# Reading an antibody interface with the ribonuclease P protein

The target is the ribonuclease P protein component from Alicyclobacillaceae: MQSQHRLKDSRDFRRVFRKGKSFASGRLVLYYCDNRVARVRVGFSISRKVGKAVVRNRLKRLLRAIFQRWLDELGDQPLDIVVVCRANAADADFHDLEREVERLLKKAKLLPQEAGDERP

The starting antibody Fv, numbered sequentially along each chain: VH: QVQLVQSGAEVKKPGASVKVSCKASGYDIYYGSVNWMRQAPGQGLEWMGWIAPLLGKITYADKFQGRVTFTLDTSISTAYMELSRLRSDDTAVYYCARLNVRIRRKDNLNIWGQGTLVTVSS VL: DVVMTQSPLSLPVTLGQPASISCRSSQSLQLSEDDTALHWYLQKPGQSPQLLIYEASNRASGVPDRFSGSGSGTDFTLKISRVEAEDVGVYYCMQRLTIYSTFGQGTKLEIK

Structure prediction before any mutation:
Amino acid sequence: MQSQHRLKDSRDFRRVFRKGKSFASGRLVLYYCDNRVARVRVGFSISRKVGKAVVRNRLKRLLRAIFQRWLDELGDQPLDIVVVCRANAADADFHDLEREVERLLKKAKLLPQEAGDERP
Amino acid sequence: QVQLVQSGAEVKKPGASVKVSCKASGYDIYYGSVNWMRQAPGQGLEWMGWIAPLLGKITYADKFQGRVTFTLDTSISTAYMELSRLRSDDTAVYYCARLNVRIRRKDNLNIWGQGTLVTVSS
Amino acid sequence: DVVMTQSPLSLPVTLGQPASISCRSSQSLQLSEDDTALHWYLQKPGQSPQLLIYEASNRASGVPDRFSGSGSGTDFTLKISRVEAEDVGVYYCMQRLTIYSTFGQGTKLEIK
């Protein structure tokens, strides 16, 4: 996932948490709000309650790979997304997280409801 | 096919308004963005602003603030640009476009309408 | 506003010779060390503009490899290694650093 699509600044994370809409799944919570740049940015919030550094870094890598797919669908939107891992995300595999991310994006109406992997 | 198709040429008098339509096909305009540009005869491209419908966000270039309005009718997948208090120097070709620079093999997400000539003359 | 300045504004070129177009911005277009909010468009006579180079150096689909883009920060260059008749048109750089976009003035490439 290119650096331009990563949400990095703590002030931006706080803004998304304060002002954003939220949607929950079994392992994840998705927040989003608008931004002042002409691109989507995605950040991950994974507390120490989820696991040690190796677990948190693994989850970040998986989530970045998952969101790489969606950047083409969301990429020109002035949109900041934060994904929070819940404690039970620690043992999730790629397919668990991929399914939950897609469900959350649809629930948030950030994707067309009829969309599949090869959406328009 | 992913396309943006614009309304036909218009001739207007100074002081009037013009409303140019831009119909999207092959994708859902609500989940995209629509940029508006114009090009006066013999001149360069000028960005007028954009609408991001998903987020309810509209941005106008400072030069056009107060004279231009972007609207959208998602039921017919059509965006509109209305420019008011027309002057002779508003004579231009007006374009709508989606300016996403990442181009997927199935979907070309950088697409321009064919342009709409608006002529403002006495 | 981010001001985009192209040079030259008129570029007559002999067929088969190289061409170079400069674009400068009033502020850095770096989104990161690796990512740049600078794009190049070509408008051929009688046509709508088309994307040529995105993110400073990446060719859009179907663009011949004789086109290349380079630069970072505030200084960018579009190069054509060997100009062909079909390359005639007006070249624009465009920035999309924020929710406001700006085009350069355009460079008209013509065959001598």

All structures and binding effects described here are inferred by computation, not measured.

## 1. Isoleucine in place of light Arg96

Light Arg96, in CDR-L3, rests against target Ala38, and its backbone hydrogen-bonds to target Arg39. With isoleucine here, does the antibody become less sticky?

Prediction: No, it is about equally sticky. Isoleucine only grazes target Ala38 and the hydrogen bond goes, while heavy Leu55 gains contact with target Asp34. The arginine seems dispensable here. The start remains the running best.

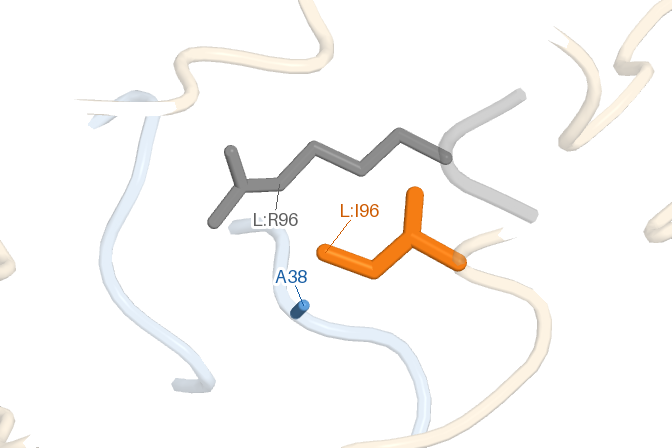
Isoleucine in place of light Arg96 beside target Ala38, with the old side chain gray, the new one orange and target residues blue. Only one of the repeated predictions is pictured each time, with dashes for its possible hydrogen bonds; the text counts only contacts that most of the models share.

## 2. Methionine in place of heavy Lys106

Heavy Lys106, in CDR-H3, has no lasting contact with the target. Does methionine hurt or help binding?

Prediction: Neither. Methionine does not engage the target either, which probably explains why losing the charge matters little. The swap is not kept.

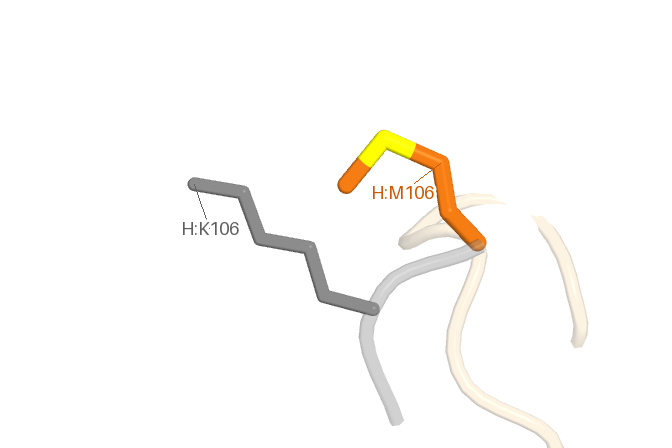
Methionine in place of heavy Lys106, with the old binder laid onto the new pose and no target residue near enough to draw.

## 3. Serine in place of light Glu55

Light Glu55, in CDR-L2, hydrogen-bonds to target Gln2 and Gln4. What does serine do to affinity?

Prediction: It leaves affinity about the same. The shorter side chain loses both bonds, and light Asp35 loses its bond to the backbone of target Gln4. Such polar contacts may be worth little more than bonds to water. The running best keeps glutamate.

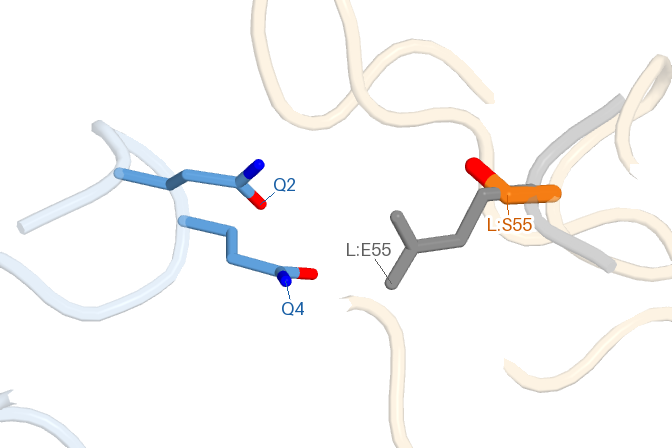
Serine in place of light Glu55, with target Gln2 and Gln4.

## 4. Proline in place of heavy Leu54

Heavy Leu54, in CDR-H2, lies against target Gln77 and Leu110. Does proline damage the interface?

Prediction: No, it likely benefits binding. Proline touches only target Gln77, heavy Trp50 gains contact with target Asp76, and heavy Tyr31 loses its hydrogen bonds to target Gln77 and Leu111. These contacts do not readily explain the gain, though proline may steady the loop by restricting its backbone. This mutant becomes the running best.

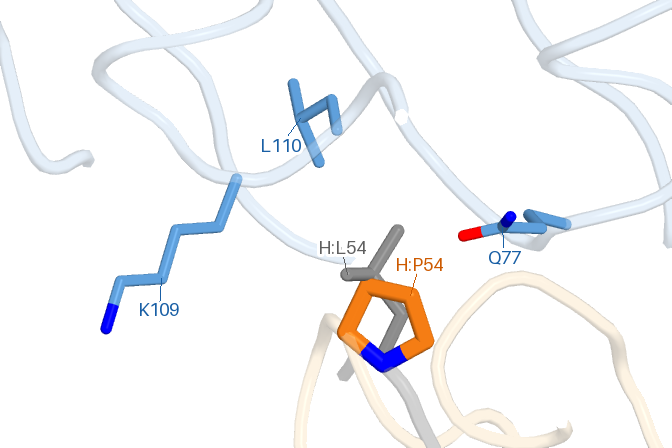
Proline in place of heavy Leu54, with target Gln77, Lys109 and Leu110.

## 5. Phenylalanine in place of light Ile99

Light Ile99, in CDR-L3, nestles against target Arg36 and Val37 and shares a backbone-to-backbone hydrogen bond with that arginine. Could phenylalanine cost the antibody some grip?

Prediction: Yes, the grip loosens greatly. The mutant cannot be placed reliably on the target, so its contacts are unknown. Perhaps the ring is too bulky where the two backbones meet. Isoleucine stays.

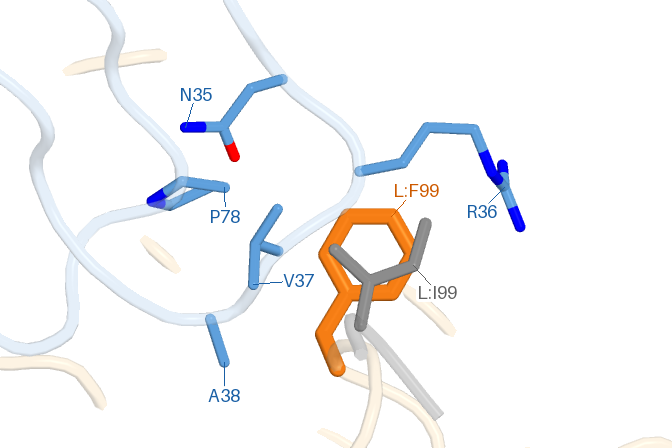
Phenylalanine in place of light Ile99, with target Asn35, Arg36, Val37, Ala38 and Pro78.

## 6. Aspartate in place of heavy Gly26, lysine in place of light Arg96

Heavy Gly26, in CDR-H1, makes no persistent target contact. In the running best, light Arg96 forms a salt bridge with target Asp76 and bonds through its backbone to target Arg39. Do these swaps make the association less stable?

Prediction: Yes, it becomes less stable. Lysine preserves both interactions and touches target Ala38, while the aspartate stays off the target, so contacts do not explain the decline. Losing glycine's flexibility might strain its loop, but the swaps cannot be judged separately. Neither is kept.

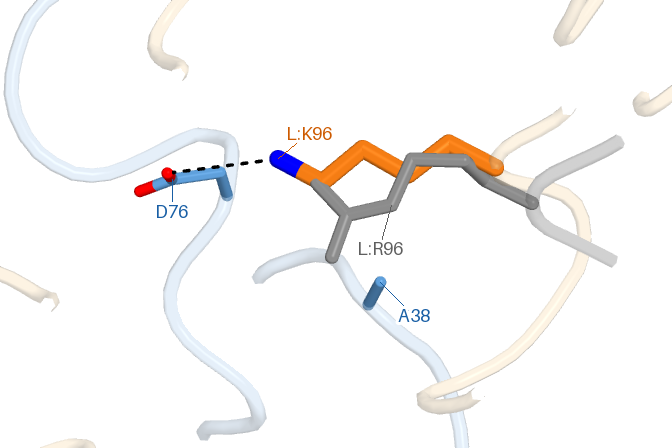
Lysine in place of light Arg96, with target Ala38 and Asp76.

## 7. Tyrosine in place of heavy Ala52, phenylalanine in place of heavy Ile103

Heavy Ala52, in CDR-H2, touches target Pro78, while heavy Ile103, in CDR-H3, just brushes target His5 and Asp72. With both aromatic swaps, is the antibody less sticky?

Prediction: No, it becomes stickier. Tyrosine covers target Gln77 and Pro78, whereas phenylalanine only skims target Asp72. Among nearby shifts, heavy Ser33 moves its hydrogen bond from target Asp76 to Gln77, and the backbone of heavy Val101 bonds to target Asp76. Fuller coverage of this target loop may be the reason, though neither swap is tested alone. Both enter the running best.

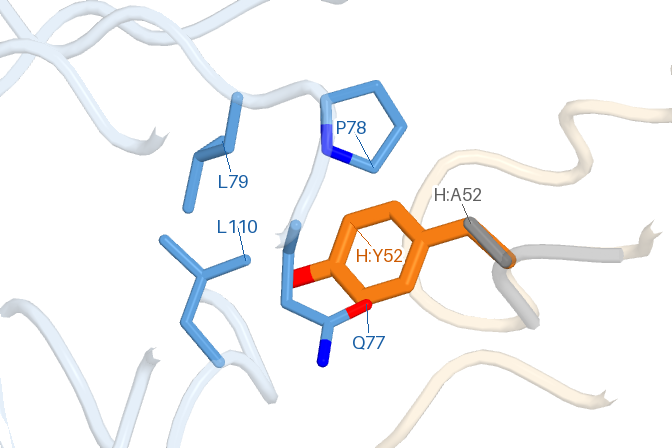
Tyrosine in place of heavy Ala52, with target Gln77, Pro78, Leu79 and Leu110.

## 8. Aspartate in place of heavy Asn100

Heavy Asn100, in CDR-H3, makes only glancing contact with target Gly75, Asp76 and Gln77. Does aspartate hurt or help binding?

Prediction: It helps. Aspartate hydrogen-bonds to target Gln77 and the backbone of target Asp76, although heavy Arg104 stops leaning on target Asp72. A carboxylate is a good hydrogen-bond acceptor, and the new bonds apparently outweigh repulsion from target Asp76. This mutant becomes the running best.

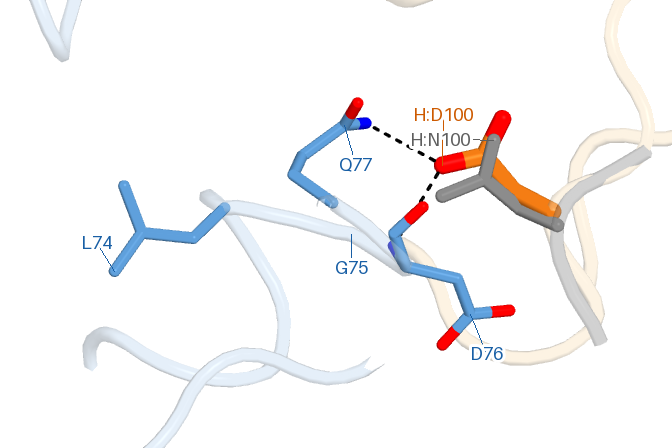
Aspartate in place of heavy Asn100, with target Leu74, Gly75, Asp76 and Gln77.

## 9. Phenylalanine in place of heavy Tyr52, glutamate in place of heavy Asp100

Heavy Tyr52 covers target Gln77 and Pro78, and heavy Asp100 bonds to target Asp76 and Gln77. What do these conservative swaps do to affinity?

Prediction: They reduce it sharply. Phenylalanine keeps the ring contacts, but glutamate hardly meets target Asp76 and forms none of aspartate's bonds. Heavy Ser33 also loses its bonds to target Gln77. The longer acid may fit this loop poorly, though the missing tyrosine hydroxyl could matter too. Both swaps are dropped.

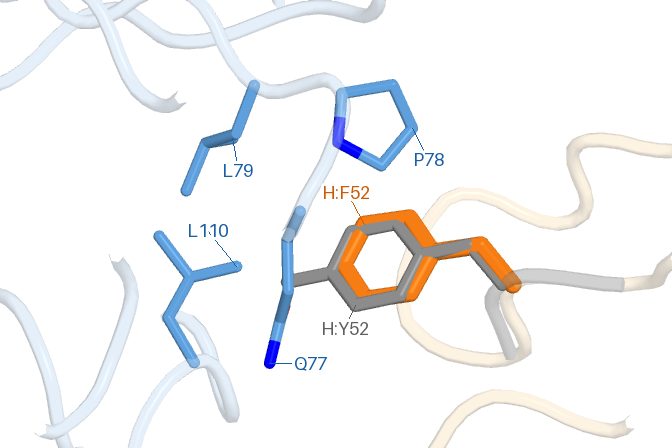
Phenylalanine in place of heavy Tyr52, with target Gln77, Pro78, Leu79 and Leu110.

## 10. Tyrosine in place of heavy Arg105

Heavy Arg105, in CDR-H3, only grazes target Asp72. Does tyrosine damage the interface?

Prediction: No, binding likely holds. Tyrosine finds no lasting partner, and the charges of heavy Asp100 and target Asp76 no longer sit close together. The position appears peripheral, and the running best is unchanged.

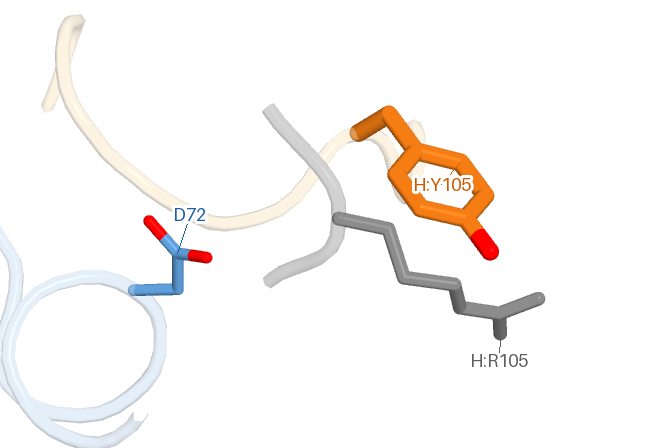
Tyrosine in place of heavy Arg105, with target Asp72.

## 11. Tyrosine in place of heavy Leu99, lysine in place of heavy Arg102

In CDR-H3, heavy Leu99 brushes target Asp76. Heavy Arg102 hydrogen-bonds to target Gln2 and Gln4 and, through its backbone, to target Asp76. Could these swaps cost some grip?

Prediction: Yes, the grip loosens greatly. Tyrosine still only brushes target Asp76. Lysine trades arginine's bonds for a salt bridge with target Asp76 and contact with target Asp72 and Gly75, but lies near the positive target Arg39. Heavy Ser33 releases target Gln77, even as heavy Tyr52 and Asp100 gain contacts on that loop. Repulsion or crowding may outweigh these gains. Neither swap is kept.

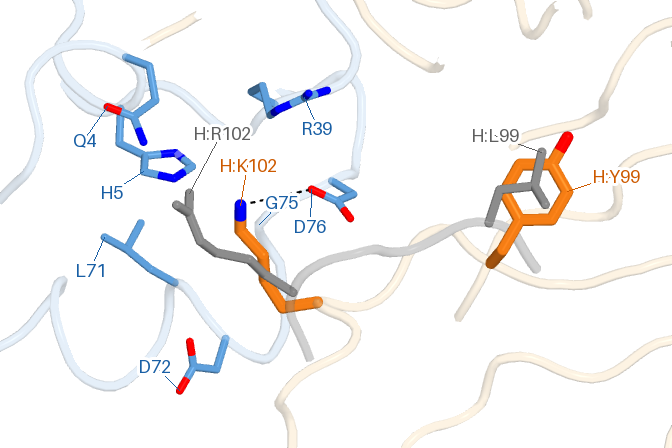
Lysine in place of heavy Arg102 and tyrosine in place of heavy Leu99, with target residues including Gln4, Arg39, Asp72, Gly75 and Asp76.

## 12. Isoleucine in place of heavy Tyr31

Heavy Tyr31, in CDR-H1, spreads across target Lys109, Leu110, Leu111 and Pro112. Does isoleucine make the association less stable?

Prediction: Yes, stability falls. Isoleucine reaches only target Pro112, suggesting that this largely nonpolar patch rewards a broad ring more than hydrophobicity alone. Tyrosine stays.

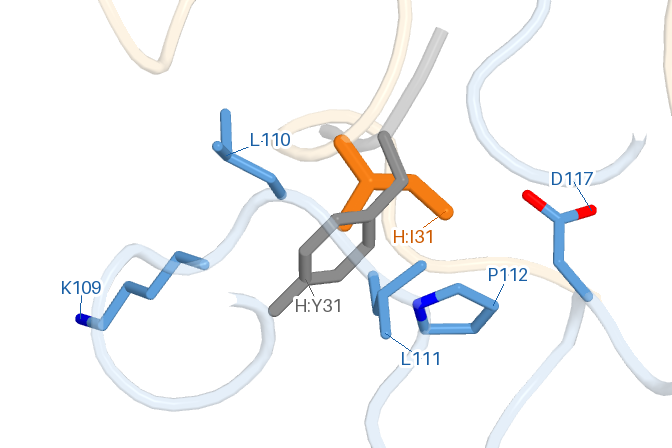
Isoleucine in place of heavy Tyr31, with target Lys109, Leu110, Leu111, Pro112 and Asp117.

## 13. Glutamate in place of heavy Lys57, leucine in place of light Arg96

Heavy Lys57, in CDR-H2, lies along target Asp34 and Pro78 and forms a salt bridge with that aspartate. The backbone of light Arg96 bonds to target Arg39. Is the double mutant less sticky?

Prediction: Yes, far less sticky. Glutamate sets a negative charge against target Asp34, leucine touches target Ala38 without the backbone bond, and heavy Ser33 loses a bond to target Gln77. Charge repulsion is a plausible cause, since another nonpolar residue at light 96 is tolerated in mutant 1, but the effect is not isolated. Both swaps are dropped.

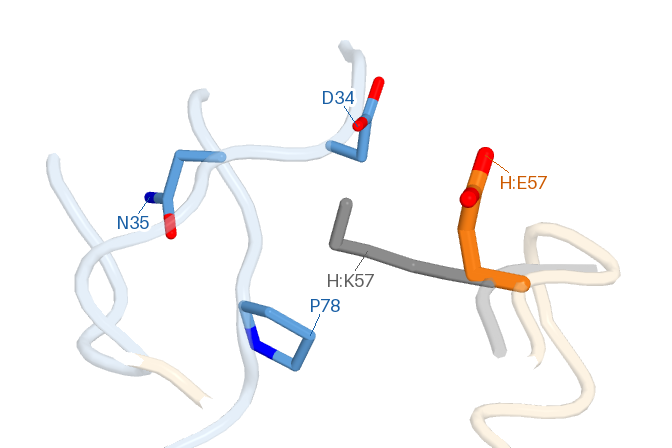
Glutamate in place of heavy Lys57, with target Asp34, Asn35 and Pro78.

## 14. Threonine in place of light Asp35

Light Asp35, in CDR-L1, touches target Gln4 and forms a salt bridge with target Arg39. Does threonine hurt or help binding?

Prediction: Neither. Threonine keeps contact with target Gln4 but loses the bridge, while heavy Arg104 settles against target Asp72. The bridge may barely repay the cost of shedding water from its charges. The running best stands.

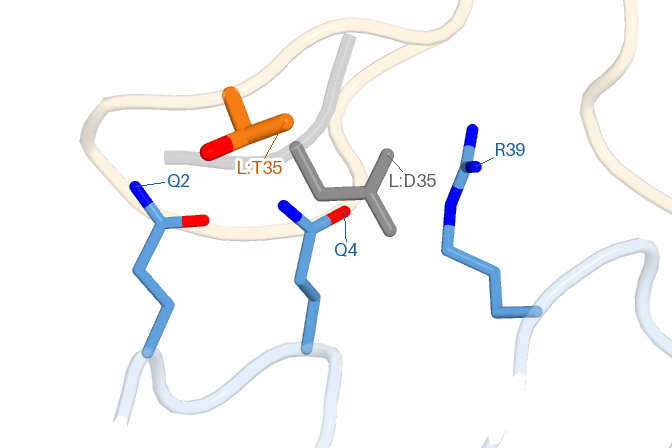
Threonine in place of light Asp35, with target Gln2, Gln4 and Arg39.

## 15. Glutamine in place of both heavy Asp100 and light Leu31

Heavy Asp100 bonds to target Asp76 and Gln77, and light Leu31, in CDR-L1, rests on target Arg39. What do the two glutamines do to affinity?

Prediction: They reduce it. Heavy Gln100 bonds instead to the backbone of target Glu73, and light Gln31 scarcely reaches target Arg39. Light Glu55 and Arg96 gain salt bridges, but backbone bonds from heavy Ser33, heavy Arg102 and light Arg96 disappear. As with glutamate, extra length at heavy 100 may disturb the fit, though the light swap could contribute. Neither is kept.

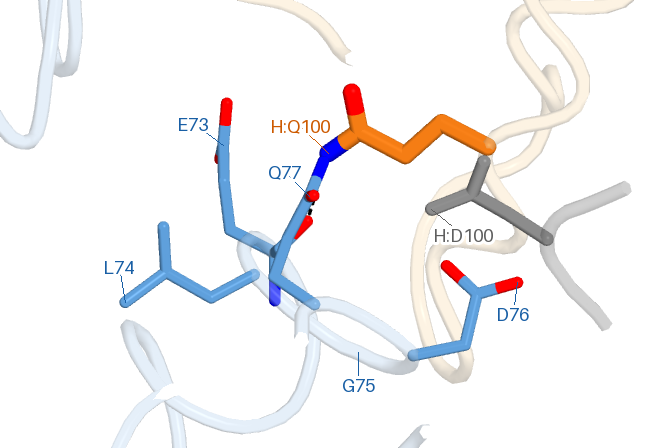
Glutamine in place of heavy Asp100, with target Glu73 through Gln77.

## 16. Leucine in place of heavy Lys57, serine in place of heavy Phe103

Heavy Lys57 pairs with target Asp34 and touches target Pro78, while heavy Phe103 now leans on target Glu73, in a helix. Do these swaps damage the interface?

Prediction: Yes, binding likely suffers. Leucine retains contact with target Pro78 but cannot form the salt bridge, and serine merely skims target Asp72. Heavy Arg102 and Arg104 gain contacts, while heavy Ser33 loses a bond to target Gln77. The lost bridge, the lost ring or both may be responsible. The running best is unchanged.

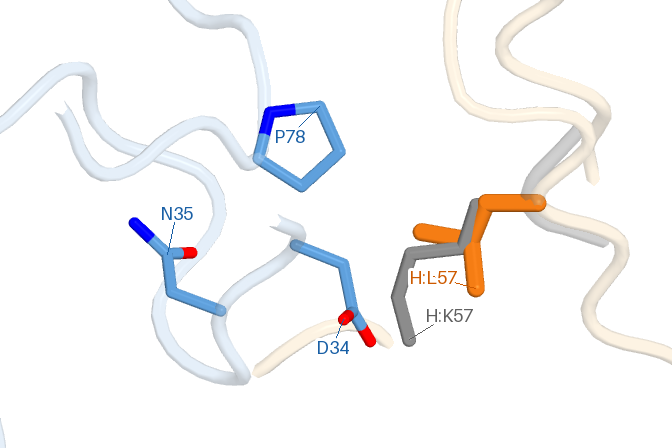
Leucine in place of heavy Lys57, with target Asp34, Asn35 and Pro78.

## What the predictions favor

The best design overall is mutant 8: VH: QVQLVQSGAEVKKPGASVKVSCKASGYDIYYGSVNWMRQAPGQGLEWMGWIYPPLGKITYADKFQGRVTFTLDTSISTAYMELSRLRSDDTAVYYCARLDVRFRRKDNLNIWGQGTLVTVSS VL: DVVMTQSPLSLPVTLGQPASISCRSSQSLQLSEDDTALHWYLQKPGQSPQLLIYEASNRASGVPDRFSGSGSGTDFTLKISRVEAEDVGVYYCMQRLTIYSTFGQGTKLEIK

Its heavy chain carries tyrosine in place of Ala52, proline in place of Leu54, aspartate in place of Asn100 and phenylalanine in place of Ile103. It is predicted to bind far better than the start, with a confidently modelled interface.

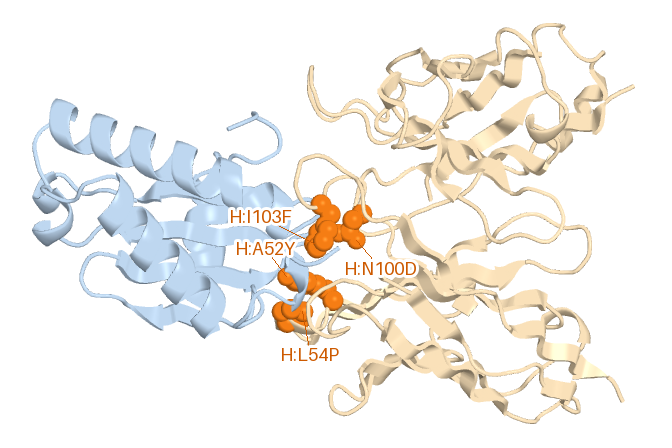
The whole final complex, with the target pale blue, the antibody pale orange and side chains that differ from the start as orange spheres.

The predictions favor a close fit to the target loop from Asp76 to Pro78. That means a short hydrogen-bond acceptor, aspartate, at heavy 100, proline at heavy 54, and the rings of heavy Trp50 and Tyr52 against target Pro78. The benefit of heavy Tyr52 is seen only together with heavy Phe103. Bonds from heavy Ser33 to target Gln77 appear to signal a good fit, since every mutant that loses one is predicted to bind more weakly.

Around that core, they favor a broad aromatic at heavy 31 for target Lys109 through Pro112, and isoleucine over a bulky ring at light 99. Paired swaps suggest, less firmly, keeping a positive charge at heavy 57 opposite target Asp34, along with heavy Leu99 and Arg102. Single swaps at heavy 105 and 106 and light 35, 55 and 96 change little. The predictions argue against shrinking heavy 31 or enlarging light 99 and, more tentatively, against lengthening heavy 100 or placing an acid at heavy 57.